# Shaping a nanobody against a DUF2218 protein

Our target is a DUF2218 domain-containing protein from Micromonosporaceae, possibly a single domain of it: MPTTTATVRTDRPERYIKQLVSHMGRKIPAELATDGTGTLRFPTGGRVTLTPTDGALILLADATDAAGLAAAEDVVARHLIRFAAHEQLTVTWRPVGVDADAEDPR

Our starting nanobody: QVQLVETGGGLVQAGGSLRLSCATSGFFSPINLYGWYRQAPGKERELVASILLSGTSSYADSVKGRFTISRDNAKNTISLEMNSLKPDDTAVYYCNIYNLLRQRQSNWGQGTQVTVSS

The predicted pose of the binder on its target:
Amino acid sequence: MPTTTATVRTDRPERYIKQLVSHMGRKIPAELATDGTGTLRFPTGGRVTLTPTDGALILLADATDAAGLAAAEDVVARHLIRFAAHEQLTVTWRPVGVDADAEDPR
Amino acid sequence: QVQLVETGGGLVQAGGSLRLSCATSGFFSPINLYGWYRQAPGKERELVASILLSGTSSYADSVKGRFTISRDNAKNTISLEMNSLKPDDTAVYYCNIYNLLRQRQSNWGQGTQVTVSS
Repeated sequence: MPTTTATVRTDRPERYIKQLVSHMGRKIPAELATDGTGTLRFPTGGRVTLTPTDGALILLADATDAAGLAAAEDVVARHLIRFAAHEQLTVTWRPVGVDADAEDPR
Repeated sequence: QVQLVETGGGLVQAGGSLRLSCATSGFFSPINLYGWYRQAPGKERELVASILLSGTSSYADSVKGRFTISRDNAKNTISLEMNSLKPDDTAVYYCNIYNLLRQRQSNWGQGTQVTVSS
């Protein structure tokens, strides 16, 4: 199961989650939990979980295959960038896996 | 620093079941992805199952429908229930915490050996 994450620095994580869930909910299953967490389920087999934190929006994407993962990543990133055109958000996806690249610098 | 201790491994026949447990020293957090990994000899460590604080879980294709990850907030434990075990599931199993904000894994514990005989 390919899984990636992106940490989007913003002072408005809850706003963007609500906006994205509301917008996508017209087309795909989308949920907003009482703790502010959002979940999007893509018909191509991808799922994106959106978690608000102080100063950041955390995205976690997983999918049945690499193509579904890439599709979900692209849709979410494009929408966030568009919604935050005035804020110049950056969305960079990084893998979460057993071969983590967290090599400890000496 | 999170202290991770894996338990519950052992020897089991194919088709059998085991439950692994991982005690953490901290409360569950929305910035963490809690996961079970496994490593067979000569192979890379792979993510087998993961769970968020929300309860949202994800599984490797090789274990879907057979393994279930869960968490117990009161005990600060993460469990992996493994059913319909196959010889290919033989590995050392590790729990680990991936900090989604810092994008870093916690230190690895010693793990717990699971051996599935044919």

The site is a surface of target strands and neighboring loops. The binder's CDR1 and CDR2 rest on target Thr49, Ile58 and Leu60, while CDR3 reaches Thr5, Thr7 and the stretch from Arg94 to Ala100. Numbering runs sequentially along each chain, without an antibody scheme.

Every structure and binding change here comes from prediction, with nothing measured in the lab. Each mutant carries swaps in the binder and is compared with the incumbent, the best design up to that point.

## 1. Positions 30 and 101

We begin by changing proline 30 to serine and leucine 101 to lysine. Predicted affinity stays about level. Serine, like proline, only grazes target Thr51. Lysine turns leucine's glancing contacts into hydrogen bonds involving backbone atoms, with target Thr7 and Asp54, but these bring no evident benefit. The starting design remains the incumbent.

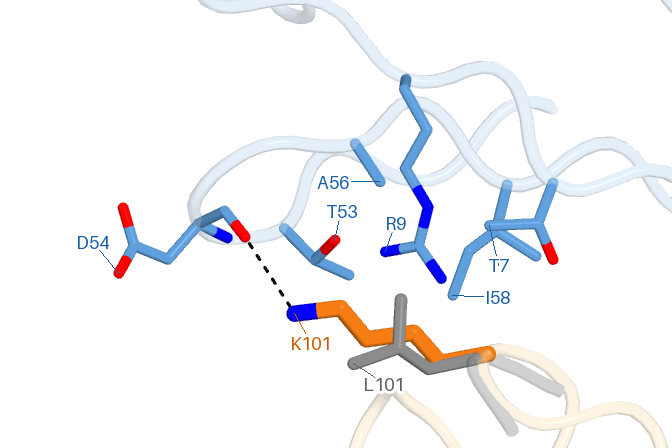
Leucine 101 to lysine near target Thr7, Asp54 and Ile58, with the old side chain gray, the new one orange and target residues blue. In every panel, a dashed line is a polar contact in that particular model; the discussion ignores those that don't recur across predictions.

## 2. Position 56

Changing threonine 56 to histidine is predicted to make little difference. Threonine skims target Arg47 and Thr49, whereas the histidine ring lies against Arg47 and hydrogen-bonds to Asp62. Extra contacts need not mean a better interface, and the swap is left behind.

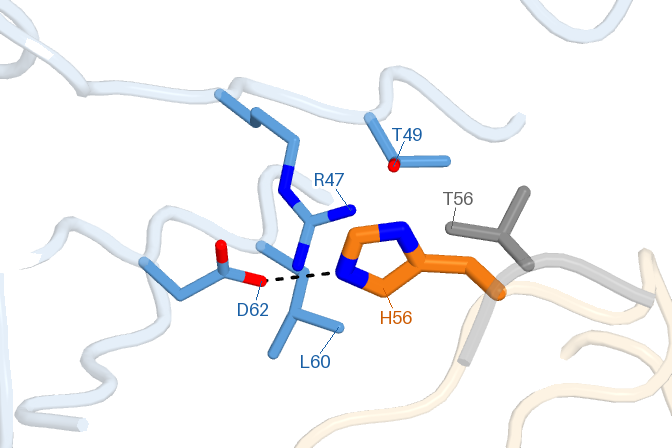
Threonine 56 to histidine beside target Arg47, Thr49 and Asp62.

## 3. Positions 98 and 101

Next come tyrosine 98 to isoleucine and leucine 101 to lysine, a pair predicted to destabilize the complex severely. The mutant has no reliable binding position. Since Lys101 was tolerated in the first mutant, suspicion falls on losing the tyrosine, whose broad ring rests on target Val96. We keep the incumbent.

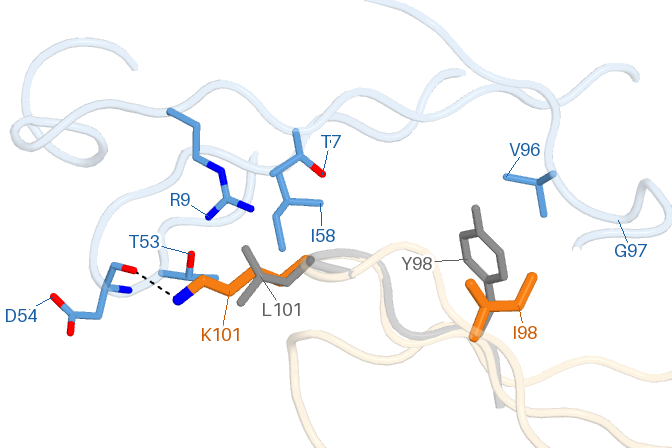
Tyrosine 98 to isoleucine and leucine 101 to lysine, with target Thr7, Asp54, Val96 and Gly97.

## 4. Position 30

With proline 30 to arginine, predicted affinity increases. Where proline hardly meets target Thr51, arginine lies along Thr51 and Pro52 and hydrogen-bonds to the Pro52 backbone. A long side chain with a hydrogen-donating tip seems to reach a surface that proline and serine fall short of. This mutant becomes the incumbent.

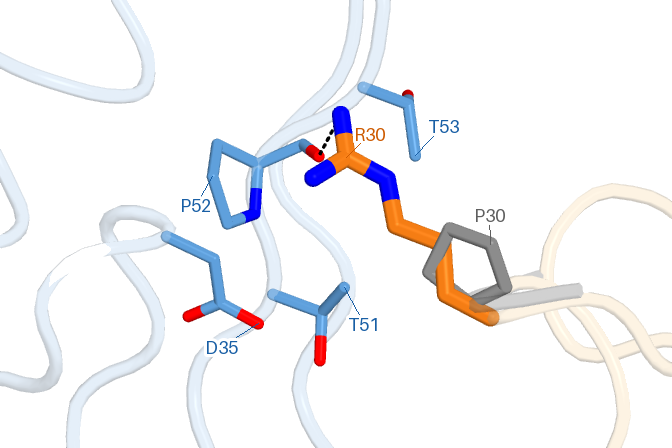
Proline 30 to arginine near target Asp35, Thr51, Pro52 and Thr53.

## 5. Positions 56 and 105

Together, threonine 56 to isoleucine and glutamine 105 to leucine give a predicted gain. Ile56 remains at the fringe, brushing target Thr39, Arg47 and Thr49. Gln105 in the incumbent hydrogen-bonds to the target's Gly97 backbone; leucine instead sits against Gly97 and bonds through its own backbone to Asp99.

The whole binder shifts, too. Its Tyr98 leaves target Thr5 and picks up Gly97, and its Ser58 gives up hydrogen bonds to target Arg47 and Asp62. We cannot divide the credit, and both swaps go forward.

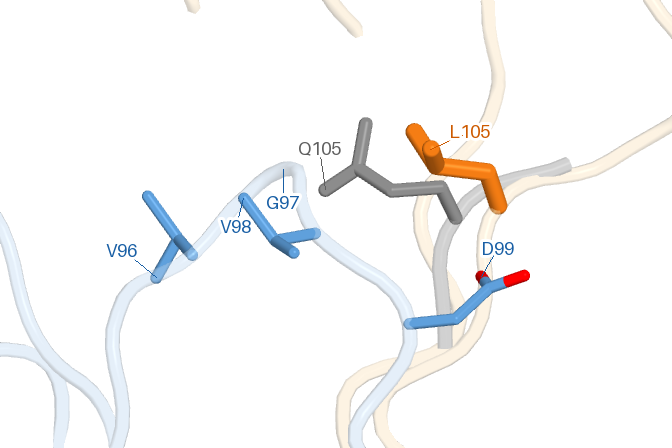
Glutamine 105 to leucine alongside target Val96 through Asp99.

## 6. Positions 58 and 98

Now take serine 58 to alanine with tyrosine 98 to proline. The predicted loss is large, and no dependable arrangement of the complex emerges. Ser58 has only faint contacts to lose. Tyr98, however, covers target Val96 through Val98 and hydrogen-bonds to the Val98 backbone, making its replacement the likelier cause. Neither swap stays.

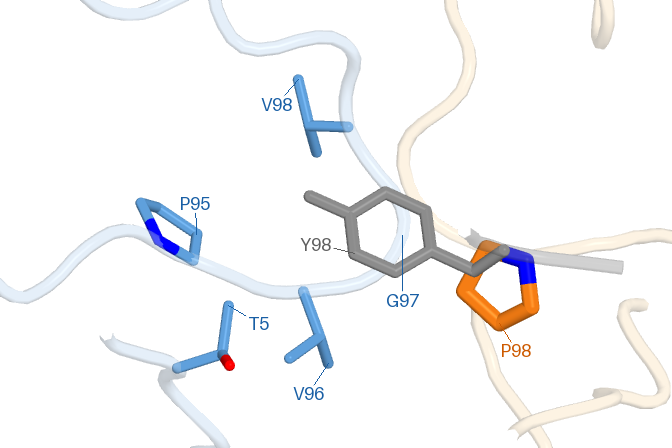
Tyrosine 98 to proline, overlaid on the earlier design's pose, near target Val96, Gly97 and Val98.

## 7. Positions 53 and 54

Changing leucine 53 to phenylalanine and serine 54 to asparagine is predicted to stabilize the complex. Neither old residue has a lasting contact with the target. Now the phenylalanine ring leans on target Asp35, and asparagine hydrogen-bonds to Asp35 and Thr37, as suits an amide that can both donate and accept. CDR2 appears to have found a new foothold, and the pair joins the incumbent.

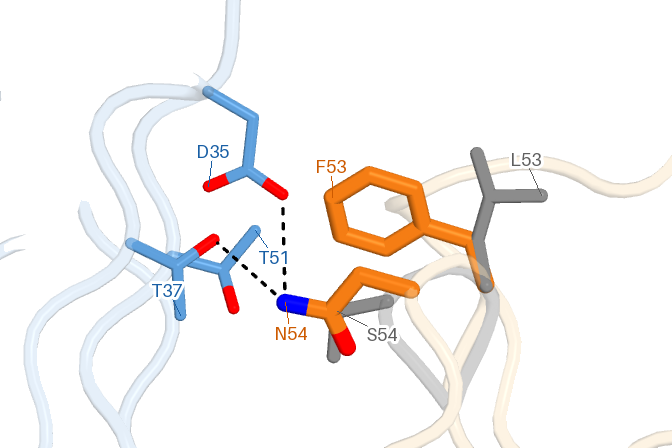
Leucine 53 to phenylalanine and serine 54 to asparagine, facing target Asp35 and Thr37.

## 8. Positions 58 and 104

For serine 58 to leucine with arginine 104 to lysine, predicted affinity hardly moves. Leucine makes firmer contact than serine, settling on target Leu60 and Asp62, but binder Leu33 loses target Leu60 and Val96. Lysine trades arginine's salt bridge to target Asp101 for contact with Asp99. These exchanges may cancel, and the incumbent stands.

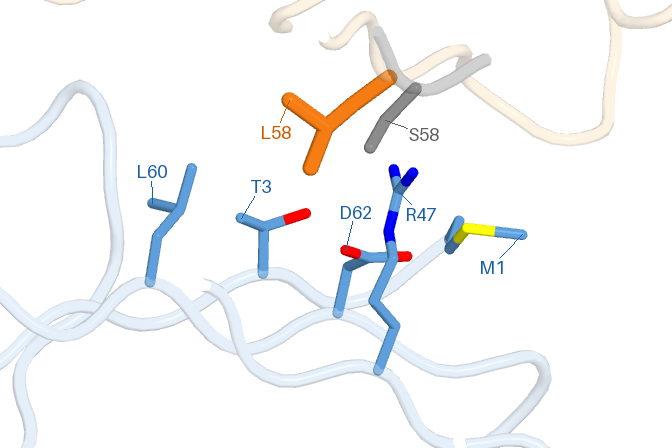
Serine 58 to leucine near target Arg47, Leu60 and Asp62.

## 9. Positions 54 and 59

Asparagine 54 to threonine, combined with tyrosine 59 to phenylalanine, is expected to hurt badly. Threonine touches target Thr37 but lacks asparagine's hydrogen bonds, and binder Phe53 comes off target Asp35. Binder Arg30 switches from the Asp35 backbone to a salt bridge with its side chain, evidently too little to compensate. Either ring at 59 merely grazes target Met1, which points toward position 54. We discard the pair.

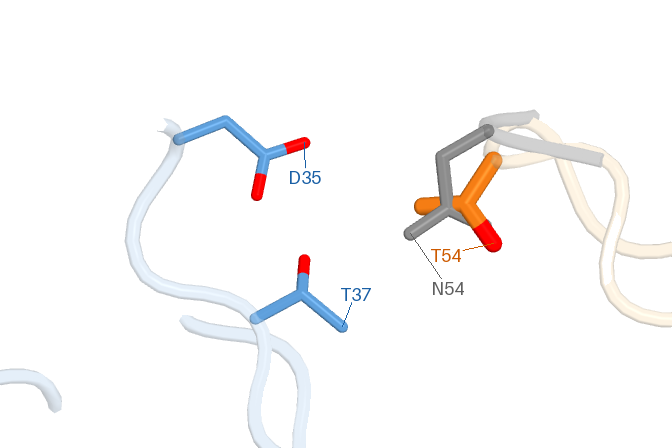
Asparagine 54 to threonine beside target Asp35 and Thr37.

## 10. Positions 52 and 57

Here we change leucine 52 to arginine and serine 57 to lysine, and predicted affinity decreases. Arginine keeps leucine's contacts with target Thr49 and Leu60, adding hydrogen bonds to them and a salt bridge to Asp62. Lys57 preserves serine's backbone bond to target Arg47. Yet binder Leu33 loses target Leu60, and Phe53 loses Asp35. A long, charged residue may unsettle its neighbors on this partly hydrophobic patch. The incumbent holds.

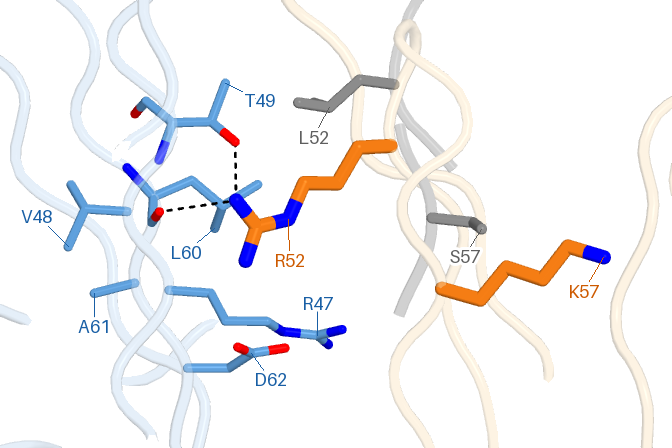
Leucine 52 to arginine and serine 57 to lysine, with target Arg47, Thr49, Leu60 and Asp62.

## 11. Positions 59 and 100

Tyrosine 59 to tryptophan plus leucine 100 to proline produces a steep predicted loss. The binder can no longer be placed with confidence. Tyr59 is peripheral, whereas Leu100 nestles against target Thr5 and Ile58 and forms a backbone hydrogen bond to Thr7. Proline has less reach and no backbone NH, so it is the stronger suspect, though tryptophan's bulk could contribute. Both are dropped.

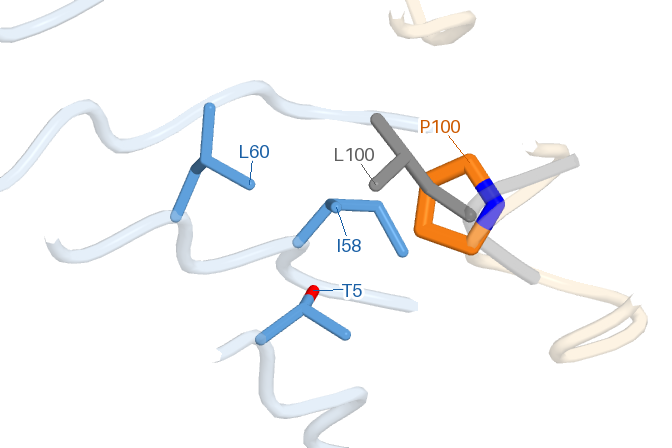
Leucine 100 to proline near target Thr5, Ile58 and Leu60.

## 12. Positions 52 and 57

With leucine 52 to tryptophan and serine 57 to asparagine, predicted affinity decreases sharply. Tryptophan spreads beyond leucine's footprint onto target Thr51 and Ile58, while position 57 loses its backbone bond to target Arg47. The binder's Arg30 and Phe53 let go of target Asp35, and Leu33 of Leu60. Crowding by the large ring is plausible, although the swaps are not tested separately. We stay with the incumbent.

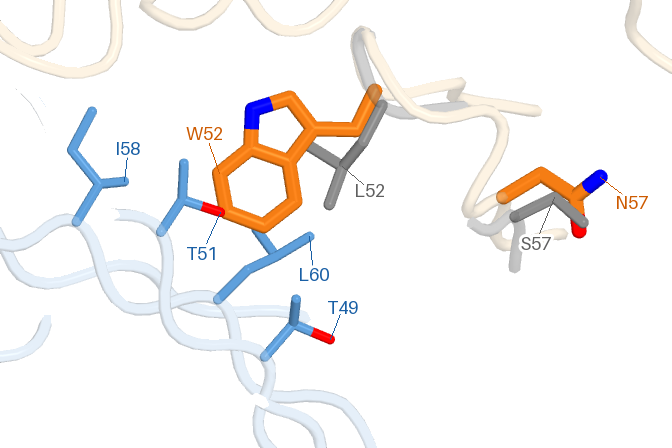
Leucine 52 to tryptophan and serine 57 to asparagine, with target Thr49, Thr51, Ile58 and Leu60.

## 13. Positions 30 and 103

The swaps arginine 30 to asparagine and glutamine 103 to serine are predicted to destabilize the complex greatly. Asparagine still meets target Thr51 and the Pro52 backbone, but misses arginine's contacts with Asp35 and Thr53. Serine gives up glutamine's hold on target Thr5 and Ala100, and scarcely reaches Arg94. Binder Phe53 and Asn54 also lose target Asp35. Either shortening could be responsible, and neither is kept.

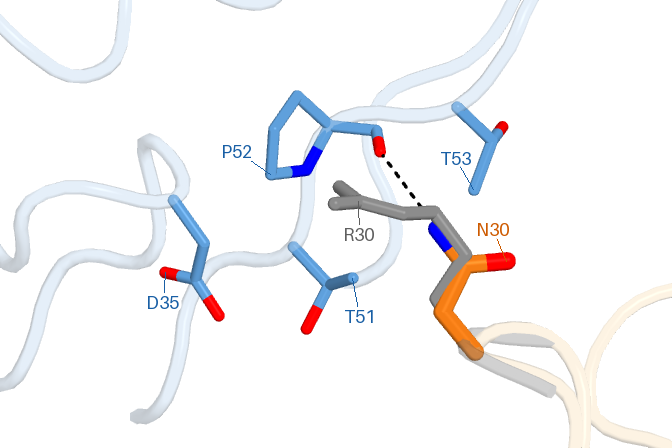
Arginine 30 to asparagine near target Asp35, Thr51, Pro52 and Thr53.

## 14. Position 54

On its own, asparagine 54 to threonine gives a large predicted loss. Again the hydrogen bonds to target Asp35 and Thr37 give way to simple contact with Thr37, and binder Phe53 leaves Asp35. This swap alone is therefore enough to account for mutant 9. Threonine is polar, but its short, branched side chain apparently cannot stand in for the amide. Asn54 stays.

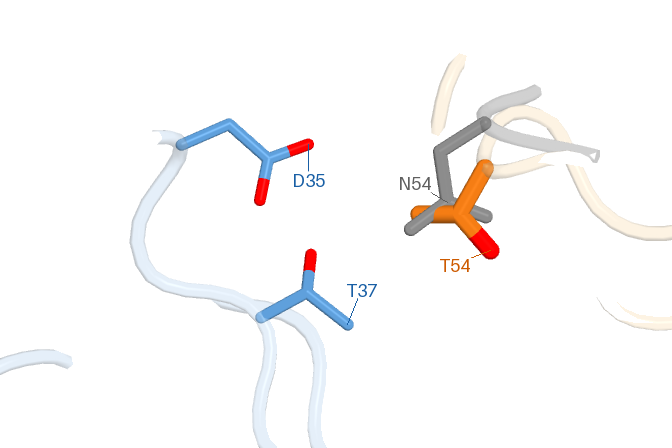
The single swap of asparagine 54 to threonine, facing target Asp35 and Thr37.

## 15. Position 53

Changing phenylalanine 53 to methionine is expected to hurt. The ring's contact with target Asp35 disappears, and methionine finds no consistent partner. Binder Asn54 loses its hydrogen bonds as well, and Arg30 leaves target Thr53. Positions 53 and 54 thus seem to support each other, with a rigid ring steadying the loop better than a flexible chain. We retain Phe53.

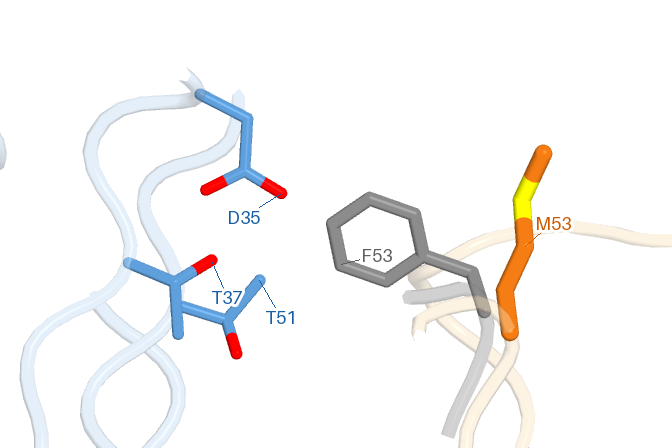
Phenylalanine 53 to methionine near target Asp35, Thr37 and Thr51.

## 16. Position 59

Tyrosine 59 to glutamine leaves predicted affinity essentially unchanged. Both side chains just brush target Met1, so an aromatic ring appears unnecessary at this edge. The incumbent carries on.

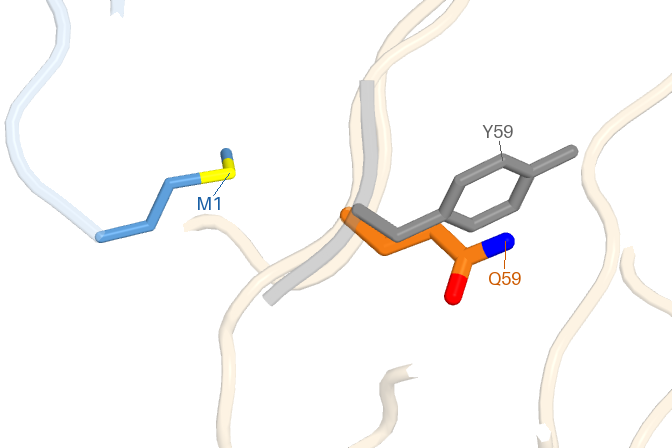
Tyrosine 59 to glutamine beside target Met1.

## 17. Positions 57 and 105

Serine 57 to threonine with leucine 105 to proline is predicted to be roughly neutral. Threonine maintains the backbone bond to target Arg47. Proline loses leucine's contacts with target Gly97 and Asp99, and binder Gln103 trades its bond to target Ala100 for one to Thr5. Binder Arg30 and Tyr98 also lose bonds to the target backbone. The contacts do not explain why this costs so little, but Leu105 looks dispensable. Neither swap is adopted.

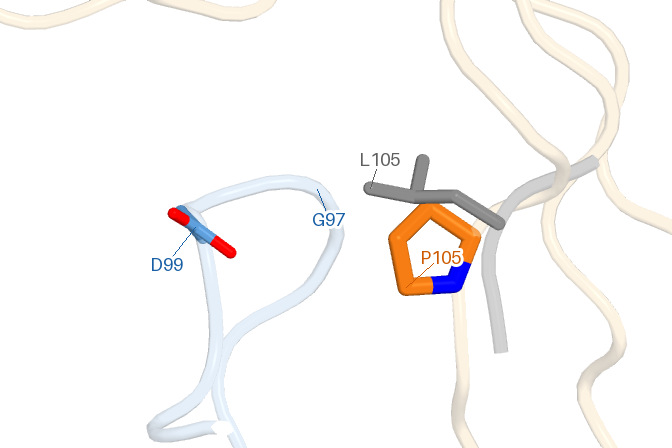
Leucine 105 to proline near target Gly97 and Asp99.

## 18. Positions 54 and 101

When we change asparagine 54 to arginine and leucine 101 to valine, the result is a predicted loss. Valine keeps leucine's contact with target Ile58. Arginine replaces the amide's hydrogen bonds with a salt bridge to target Asp35 and contact with Thr37, while binder Phe53 loses Asp35 and Gln103 loses Arg94. Matching the charge may matter less than fitting the space, though valine could share the cost. We keep the incumbent.

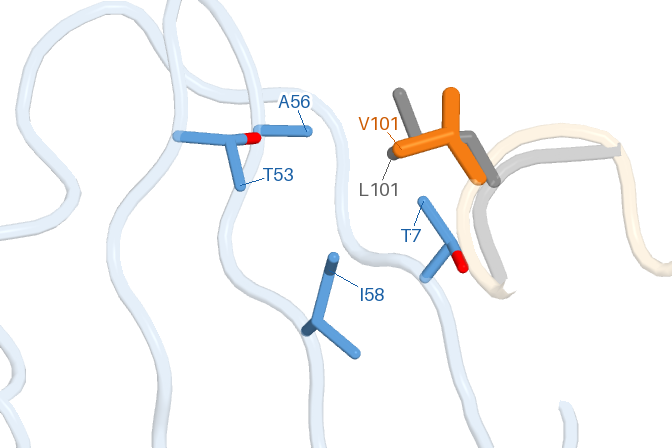
Leucine 101 to valine near target Thr7, Thr53, Ala56 and Ile58.

## 19. Positions 30 and 98

Arginine 30 to phenylalanine and tyrosine 98 to leucine are together expected to hurt considerably. Phenylalanine holds none of arginine's contacts. Leucine keeps target Val96 but loses Gly97 and the bond to the Val98 backbone. Binder Phe53 and Asn54 lose target Asp35, and Leu52 loses Thr49. Both swaps remove hydrogen-bonding side chains, so either may contribute, and both are set aside.

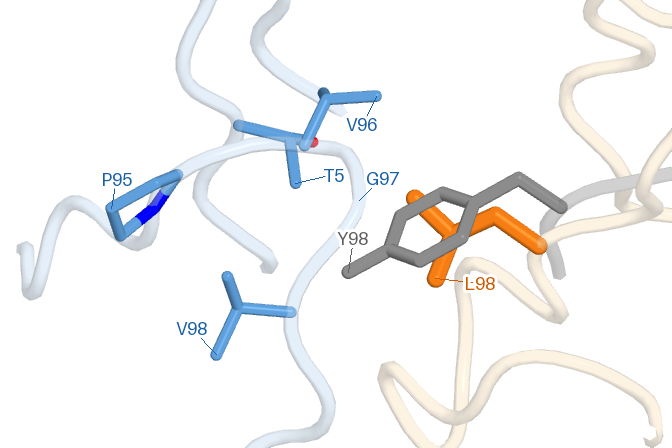
Tyrosine 98 to leucine alongside target Val96, Gly97 and Val98.

The best design overall is mutant 7, which carries Arg30, Phe53, Asn54, Ile56 and Leu105. Its interface is confidently modelled, with a large predicted gain over the start.

Its sequence: QVQLVETGGGLVQAGGSLRLSCATSGFFSRINLYGWYRQAPGKERELVASILFNGISSYADSVKGRFTISRDNAKNTISLEMNSLKPDDTAVYYCNIYNLLRQRLSNWGQGTQVTVSS

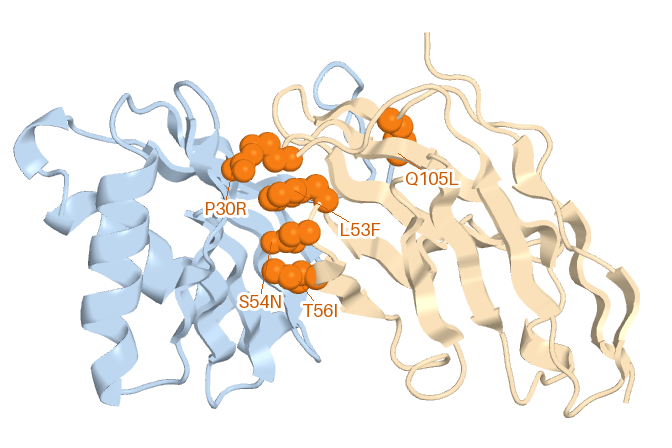
The final complex, with the target pale blue, the binder pale orange and side chains that differ from the start as orange spheres.

So what does this target want? The predictions favor a cooperating cluster around its Asp35: a long hydrogen-bond donor at binder position 30, an aromatic ring at 53 and an amide at 54. Arginine, phenylalanine and asparagine fill those roles, and each has support from a single swap.

Across the target's strands, they favor medium-sized hydrophobic residues, with binder Ile31, Leu33, Leu52 and Leu100 covering target Ile58, Leu60 and nearby threonines. Binder Tyr98 offers a ring and a hydrogen bond to the target's Val96 to Val98 stretch, and Gln103 reaches target Thr5 and Arg94. The evidence here is less direct, because 31 and 33 are never varied and the others change only in pairs. Binder positions 58, 59, 101, 104 and 105 appear more forgiving.

The predictions argue against threonine at 54, methionine at 53 and, more tentatively, bulk or charge at 52, proline at 100 and any of the replacements tried for Tyr98. Above all, they favor preserving the cluster at target Asp35 over adding a salt bridge or a larger contact that disturbs it.